# Lecture Notes: Reshaping a Nanobody Interface on RsbW

The target is the serine/threonine-protein kinase RsbW from Micrococcaceae; the sequence shown may be one domain of it.

Target sequence: MTDPVVTRSRRGPATSQTVEALQDDLEALWDDACHVAERERMAFTLAVVEAASNVVDHAVPSSPAGVHLSVELTISPDRLTAEIYEINAEPARIDLEESRRMDTLADSGRGLALMRTLLDTVVYERRDGTNVWVLSRTRAPHR

Starting nanobody (VHH), numbered straight along the chain: DVQLQASGGGSVQAGGSLRLSCVASQNVVSKFVMGWYRQVPGSQRERVALIYGDKNFYAGSVEGRFTISRDNAKNSIYLQMNNLKPEDSAVYYCRAHYYRIYWGQGTQVTVSS

Predicted structure:
Amino acid sequence: MTDPVVTRSRRGPATSQTVEALQDDLEALWDDACHVAERERMAFTLAVVEAASNVVDHAVPSSPAGVHLSVELTISPDRLTAEIYEINAEPARIDLEESRRMDTLADSGRGLALMRTLLDTVVYERRDGTNVWVLSRTRAPHR
Amino acid sequence: DVQLQASGGGSVQAGGSLRLSCVASQNVVSKFVMGWYRQVPGSQRERVALIYGDKNFYAGSVEGRFTISRDNAKNSIYLQMNNLKPEDSAVYYCRAHYYRIYWGQGTQVTVSS
Repeated sequence: MTDPVVTRSRRGPATSQTVEALQDDLEALWDDACHVAERERMAFTLAVVEAASNVVDHAVPSSPAGVHLSVELTISPDRLTAEIYEINAEPARIDLEESRRMDTLADSGRGLALMRTLLDTVVYERRDGTNVWVLSRTRAPHR
Repeated sequence: DVQLQASGGGSVQAGGSLRLSCVASQNVVSKFVMGWYRQVPGSQRERVALIYGDKNFYAGSVEGRFTISRDNAKNSIYLQMNNLKPEDSAVYYCRAHYYRIYWGQGTQVTVSS
């Protein structure tokens, strides 16, 4: 039995209110993807909310319009994926060392170590003048 | 919902120690990402320490001086703060994160030189 692909998106100013709305979107997403195991839902939610909160807390505006947050969530049979766009933000200086210690948070609160604990993929890149976090977690086997 | 109650703040001289406590209203400490944040007026709230499963995470500014710990039987987390510096002065908040984020009320830590 192949589960359908479920998608959700959220866009708004980089504020705590947008992050709260994103949490509501994730709750609704899990209602539509009830076959996803509790642990997987929790880990993905935590990581997405941490990354969105990083945009709110750390992104530096590149224009007076302010930073905007755009989140695209995809649930597929074999993985959970999020793309988080930092719109109107300066390029971030993020040292994405894959060998960072799990008990050290050298990024001064960005939560990279936590996200890597929760996810299989944490990638930060710049696309067409926009900063993008690419986050994914492989889904657990059906047992 | 989850309620968090932080305590243990106070005034201390530089080099001193304090231990903060945070009690959760439900048995959630073992499954949530639990942590301590701090805020100085006029600044953004910053992450100090997190605990998740058997993993502890610290801000670079407190690593080696602060220790986060958990007691699942008491639904509590703690922050042992040693060798305190004036720049550690802030309101400290505990935070619990599962599907949603829950904040406790703050406890003031004041470190005098």

Every structure and binding outcome below came from a computer prediction, and none was measured.

## Ile101Thr

The starting design served as the first incumbent, the best design so far. The first substitution replaced Ile101, in the binder's CDR3, with threonine. The isoleucine had only grazed the target's Gln23 and Val49.

Predicted binding was far weaker, and the incumbent stayed. The model could not place Thr101 with confidence, so its new contacts cannot be read. Ile101's light touch on the target does not explain so large a drop.

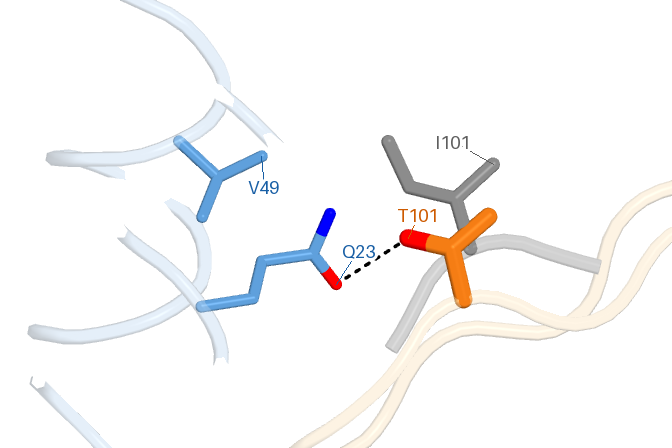
Close-up of Ile101Thr with the target's Gln23 and Val49; the old side chain is gray, the new one orange and the target's residues blue. Dashes in these pictures mark polar contacts in a single prediction; the description keeps to bonds found in a majority of the models.

## Phe32Leu

Phe32 sits in CDR1 and had no steady contact with the target. The substitution kept the position greasy but swapped an aromatic ring for a smaller, branched side chain.

By the model, this mutant was about as likely to bind as the incumbent, which was kept. Leu32 lightly touched the target's Met42, while the binder's Tyr52 lost its own packing on that methionine. The small gain and the small loss may have offset each other.

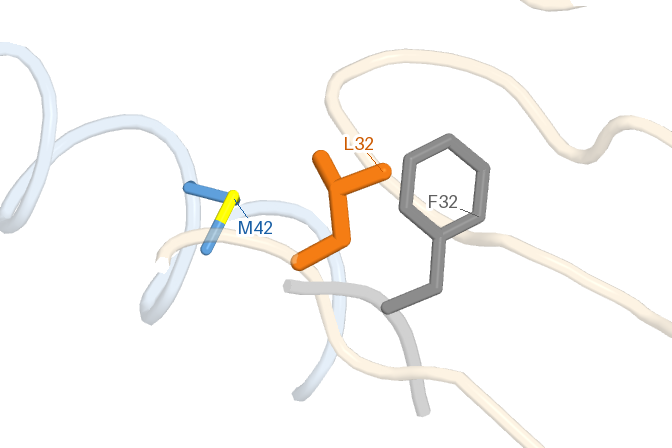
Close-up of Phe32Leu with the target's Met42.

## Tyr52Asn

Tyr52, in CDR2, was a busy residue. It hydrogen-bonded to the target's Arg39 and packed against Met42, Leu114, Thr117 and Leu118. Asparagine is shorter, polar and has no ring.

The mutant scored far below the incumbent, which stayed in place. No reliable position emerged for Asn52. A likely reason is that a small polar side chain cannot cover the greasy surface that the tyrosine had filled.

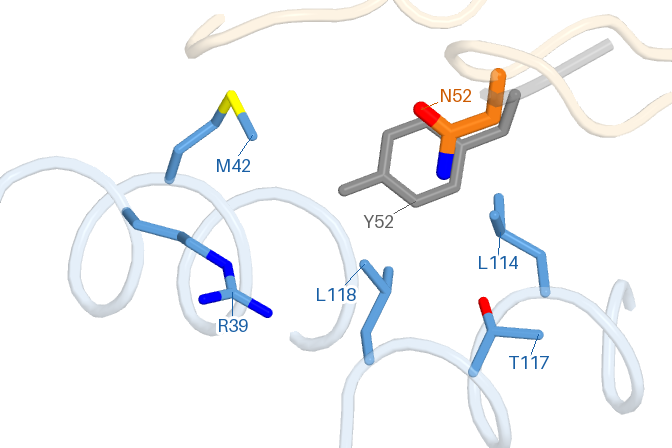
Close-up of Tyr52Asn with the target's Arg39, Met42, Leu114, Thr117 and Leu118.

## Lys55Phe, Phe57Tyr and Arg100Ser

This mutant carried a set of substitutions in two loops. In CDR2, Lys55 had no steady target contact, and Phe57 packed on the target's Ala113 and Leu114. In CDR3, Arg100 formed salt bridges with the target's Asp24 and Glu27.

Predicted affinity was much lower, so nothing was carried forward. The model gave no dependable placement for any of the new residues. Serine has no charge to offer the acidic pair, which may have contributed, but the trial cannot divide the blame.

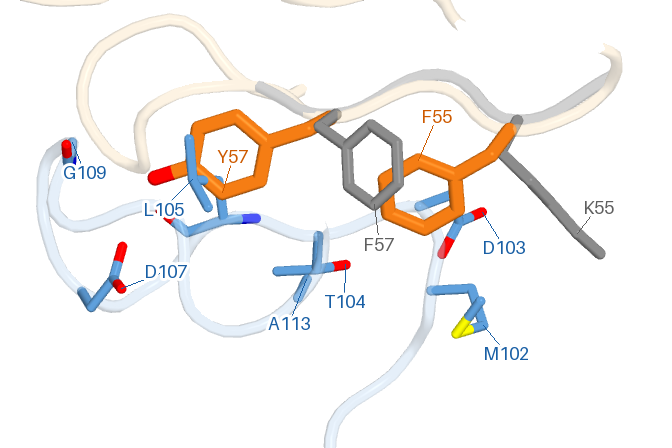
Close-up of Phe57Tyr and Lys55Phe, laid onto the earlier design's pose, with the target's Met102, Asp103, Thr104, Leu105, Asp107, Gly109 and Ala113.

## Tyr52Asn, Tyr99Ile and Arg100Thr

Tyr52Asn returned here with two CDR3 substitutions. Tyr52 and Arg100 had the contacts already described. Tyr99 packed on the target's Trp30, Glu38, Arg41 and Met42.

The model rated this mutant much less likely to bind, and the incumbent held. Again, the new side chains could not be placed with confidence. Tyr52Asn had done similar harm alone, so the other two substitutions cannot be judged from this result.

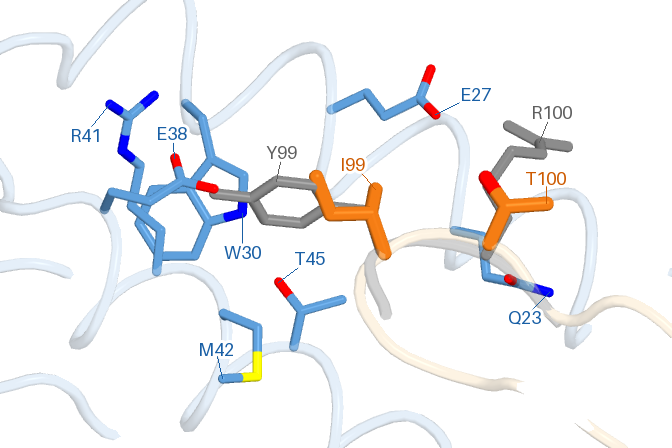
Close-up of Tyr99Ile and Arg100Thr, laid onto the earlier design's pose, with the target's Gln23, Glu27, Trp30, Glu38, Arg41, Met42 and Thr45.

## Tyr99Phe

This mutant changed Tyr99 alone, keeping the aromatic ring and removing only the hydroxyl. The tyrosine had packed on the target's Trp30, Glu38, Arg41 and Met42.

Predicted binding was stronger, and the mutant became the new incumbent. Phe99 kept all of those neighbors and also packed on the target's Thr45. Since the old contacts were packing ones, shedding a polar hydroxyl probably made the ring easier to bury.

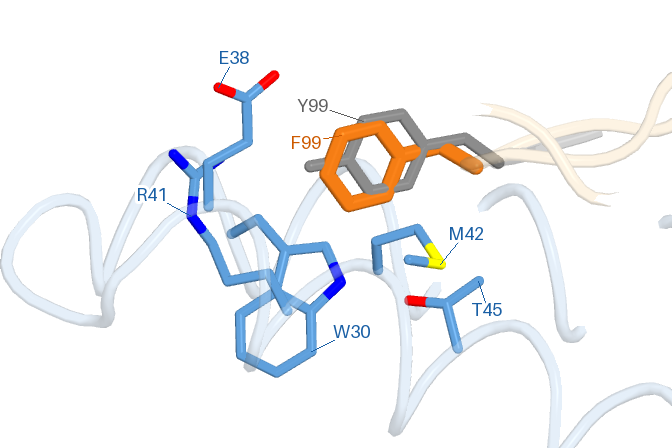
Close-up of Tyr99Phe with the target's Trp30, Glu38, Arg41, Met42 and Thr45.

## Val33Leu

Val33, in CDR1, packed on the target's Leu46 and Leu114. Leucine is equally greasy but slightly larger.

The mutant scored above the incumbent and replaced it. Leu33 packed on the same two leucines. Elsewhere, the binder's Tyr52 gained packing on Leu46, while Phe99 lost its packing on Glu38. The extra greasy surface at position 33 is the likeliest source of the gain.

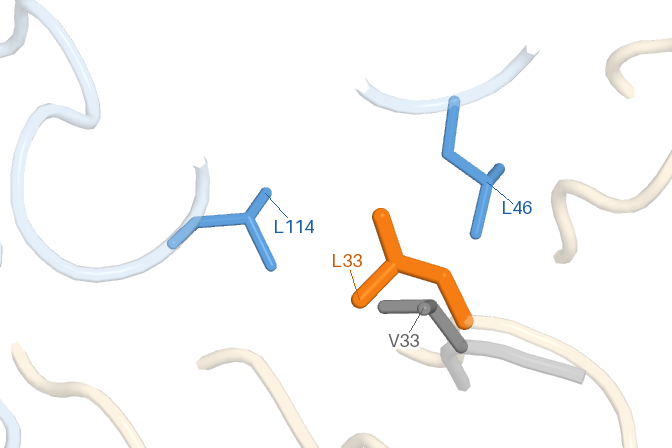
Close-up of Val33Leu with the target's Leu46 and Leu114.

## Phe32Leu on the new incumbent

The CDR1 substitution was tried again, now alongside Leu33 and Phe99. Phe32 still had no steady contact with the target.

Predicted affinity was essentially unchanged, and the incumbent was retained. As before, Leu32 brushed the target's Met42 and Tyr52 stopped packing there. The same trade between contacts may explain the same flat result.

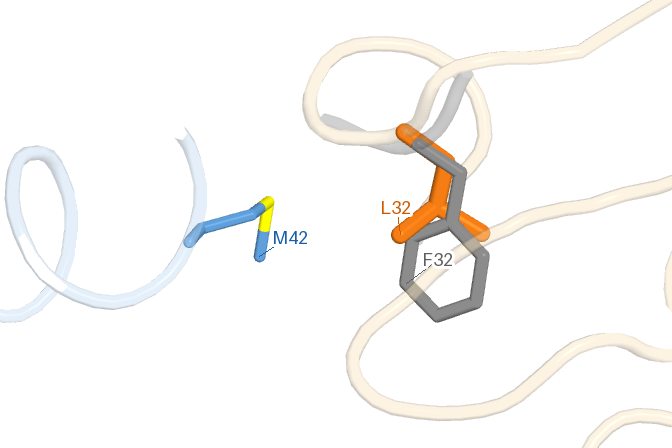
Close-up of Phe32Leu on the newer incumbent with the target's Met42.

## Leu33Arg, Tyr58Pro and Arg100Glu

Leu33 packed on the target's Leu46 and Leu114. Tyr58, in CDR2, shared a backbone-to-backbone hydrogen bond with the target's Leu105. Arg100 packed on Gln23 and held its salt bridges with Asp24 and Glu27.

This mutant was far less likely to bind, by the model, and was dropped. None of the new residues had a trustworthy position. Glutamate at position 100 would set negative charge against negative charge, a plausible contributor among several.

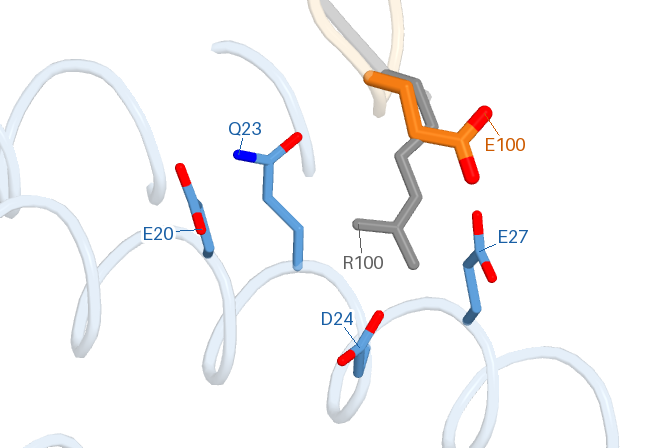
Close-up of Arg100Glu, laid onto the earlier design's pose, with the target's Glu20, Gln23, Asp24 and Glu27.

## Gly53Glu

Gly53 lies in CDR2 and, having no side chain, made no steady contact with the target. Glutamate added both length and negative charge.

The mutant scored level with the incumbent, which was not replaced. Yet Glu53 did form a salt bridge with the target's Arg39. One possible reading is that the new attraction was offset by the cost of stripping water from both charges.

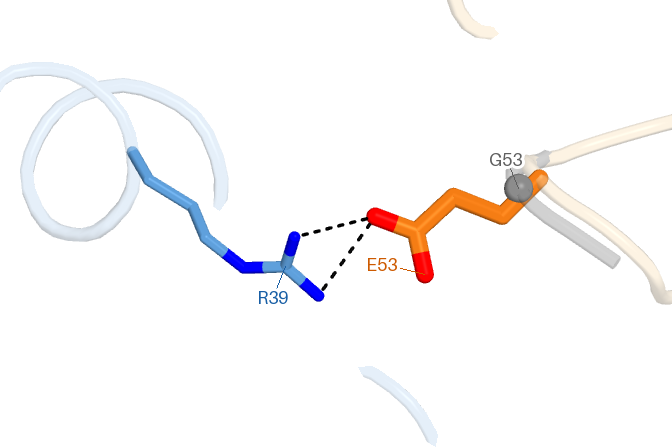
Close-up of Gly53Glu with the target's Arg39.

## Leu33Asn and Phe57Tyr

Leu33 still packed on the target's Leu46 and Leu114. Phe57, in CDR2, packed on Leu105, Ala113 and Leu114. One substitution put a polar side chain in CDR1, and the other added a hydroxyl to the CDR2 ring.

Predicted binding fell sharply, and the incumbent stayed. Neither new residue could be placed reliably. Both changes brought polarity to greasy surroundings, which may be why the mutant suffered, though their effects cannot be separated.

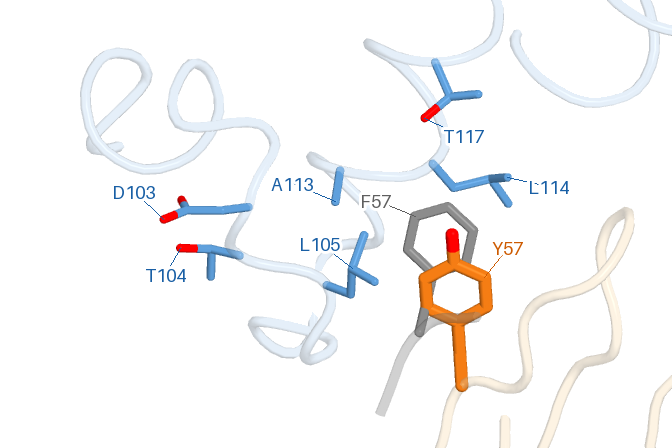
Close-up of Phe57Tyr with the target's Asp103, Thr104, Leu105, Ala113, Leu114 and Thr117.

## Tyr52Leu, His97Phe and Phe99Leu

Tyr52 packed on the target's Met42, Leu46, Thr117 and Leu118. His97, in CDR3, packed on Leu46 and Val49, and Phe99 on Trp30, Arg41, Met42 and Thr45.

Predicted affinity was lower, and the incumbent was kept. Leu52 only skimmed Leu114 and Leu118, Phe97 packed on Thr45 and Leu46, and Leu99 kept only Met42. Elsewhere, the binder's Gln44 packed on the target's Asp57, and its Arg95 formed a salt bridge with Glu50. These gains evidently did not make up for the packing lost with two aromatic rings.

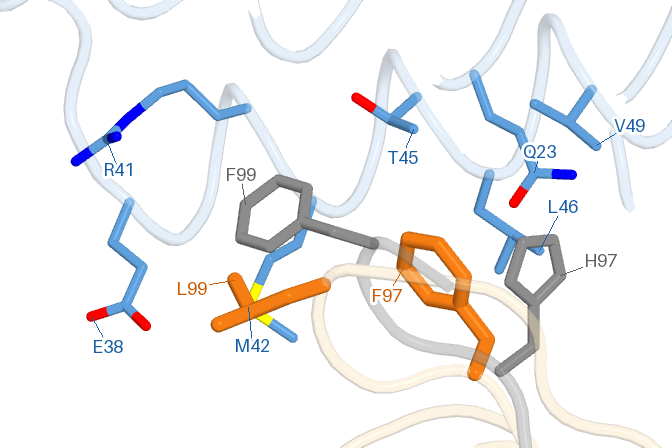
Close-up of Phe99Leu and His97Phe with the target's Gln23, Glu38, Arg41, Met42, Thr45, Leu46 and Val49.

## Phe32Leu, Gly53Glu and Tyr98Lys

Two familiar substitutions were joined by a new one in CDR3. Phe32 and Gly53 had no steady target contacts. Tyr98 hydrogen-bonded to the target's Glu38 and packed on Met42.

The combination was predicted to bind more strongly and became the incumbent. Leu32 touched Met42 lightly, Glu53 paired with Arg39, and Lys98 made only slight contact with Glu38, Met42 and Leu46. Tyr52 lost its packing on Met42. Lysine's positive charge may suit the area around Glu38, but Tyr98Lys was never tested alone, so the gain belongs to the set.

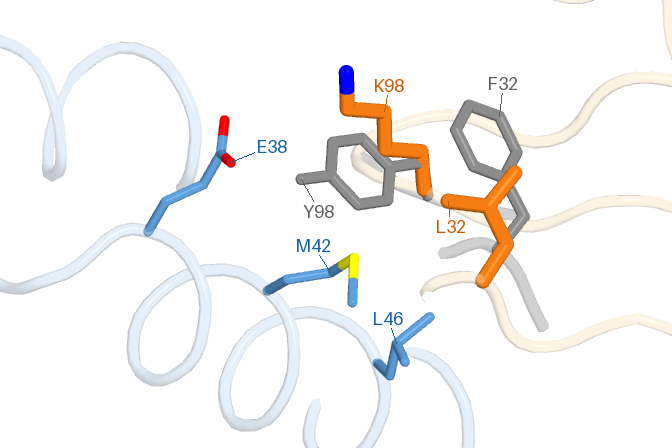
Close-up of Tyr98Lys and Phe32Leu with the target's Glu38, Met42 and Leu46.

## Leu50Arg and Tyr58Leu

Leu50, in CDR2, had merely grazed the target's Leu114. Tyr58 had no steady target contact in this incumbent.

The model placed this mutant above the incumbent, and both substitutions were carried forward. Arg50 formed salt bridges with the target's Glu50 and Asp107. Leu58 packed on Thr104, and its backbone hydrogen-bonded with the backbones of Leu105 and Asp107. Positive charge facing two acids is a sensible partial explanation, but the substitutions were not separated.

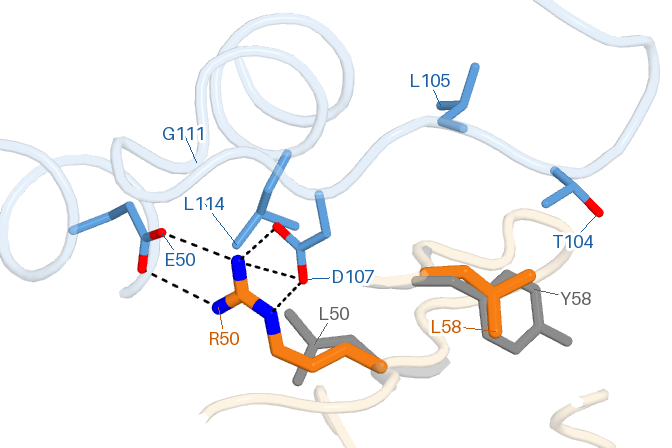
Close-up of Tyr58Leu and Leu50Arg with the target's Glu50, Thr104, Leu105, Asp107, Gly111 and Leu114.

## Lys31Leu, Arg50Leu and His97Phe

Lys31, in CDR1, lightly touched the target's Met42. Arg50 held its salt bridges with Glu50 and Asp107, and His97 packed on Leu46 and Val49.

This mutant was less likely to bind, by the model, and the incumbent remained. Leu31 had no steady contact, Leu50 only grazed Leu114, and Phe97 packed on Thr45 and Leu46. Losing Arg50's charge probably hurt, but the whole binding pose also shifted, which blurs any finer account.

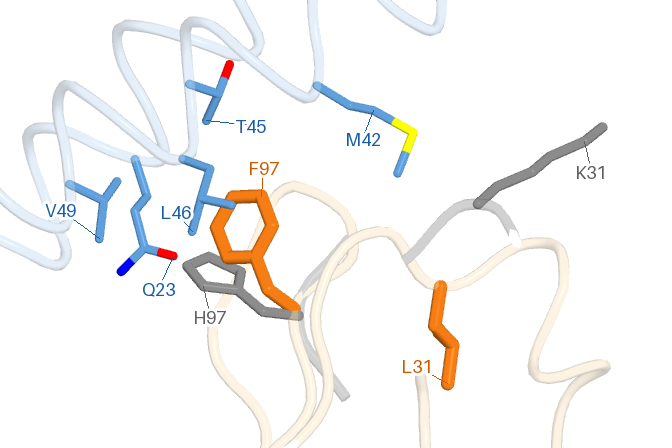
Close-up of His97Phe and Lys31Leu with the target's Gln23, Met42, Thr45, Leu46 and Val49.

## Glu53Gln, Phe57Leu and Phe99Leu

Glu53 formed a salt bridge with the target's Arg39. Phe57 packed on Leu105, Asp107, Ala113 and Leu114, and Phe99 on Trp30, Glu38, Arg41, Met42 and Thr45.

The mutant scored far below the incumbent and was set aside. Gln53 barely met Arg39, Leu57 lost Ala113, and Leu99 lost Glu38 and Met42. The binder's Arg100 gained packing on Glu27. Lost charge and lost aromatic surface fit the direction of the result, but much of the packing survived, so the contacts do not fully explain its size.

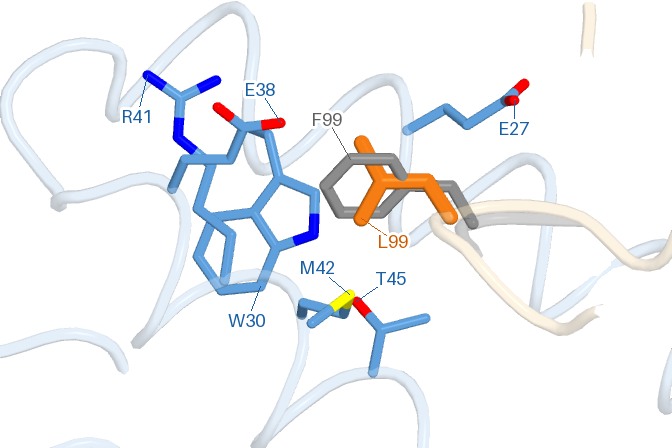
Close-up of Phe99Leu with the target's Glu27, Trp30, Glu38, Arg41, Met42 and Thr45.

## The overall best design

The Leu50Arg and Tyr58Leu mutant finished as the overall best. Relative to the start, it carries Phe32Leu, Val33Leu, Leu50Arg, Gly53Glu, Tyr58Leu, Tyr98Lys and Tyr99Phe. Its predicted binding is far stronger than the starting design's, and the model is confident in its interface.

Final sequence: DVQLQASGGGSVQAGGSLRLSCVASQNVVSKLLMGWYRQVPGSQRERVARIYEDKNFLAGSVEGRFTISRDNAKNSIYLQMNNLKPEDSAVYYCRAHKFRIYWGQGTQVTVSS

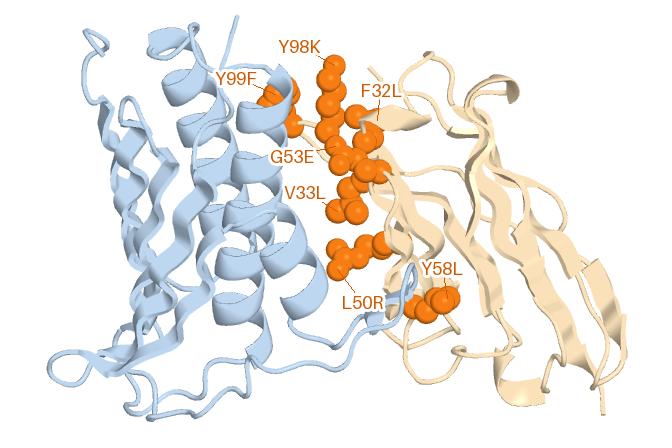
The whole final complex, with the target pale blue, the binder pale orange and the side chains that differ from the start shown as orange spheres.

## What this target wants from a binder

The predictions favor a greasy core ringed by matched charges. At the core, binder position 99 does best with phenylalanine: removing tyrosine's hydroxyl helped on its own, while isoleucine and leucine appeared only in weaker combinations. Position 33 favors leucine over valine, and polar or charged replacements there appeared only in mutants that fared far worse. Position 52 favors tyrosine. Asparagine failed there alone, and leucine was part of a weaker set.

Phenylalanine at 57 and histidine at 97 look worth keeping, though their replacements were always tested in company. Ile101 also deserves caution, since threonine alone was costly for reasons the contacts do not show.

Around the core, arginine at 100 suits the target's Asp24 and Glu27. Serine, threonine and glutamate there all came in mutants that fared far worse, each alongside other changes. Arginine at 50 suits the target's Glu50 and Asp107, and the framework Arg47, never varied, faces the same acids in the final model. Glutamate at 53 pairs with the target's Arg39 but added nothing measurable by the model when tested alone. The benefits of Lys98 and Leu58 remain tied to their partners.

What to avoid, on these predictions, is polarity against the target's leucines, negative charge near its acids, and trading away aromatic rings that already pack well.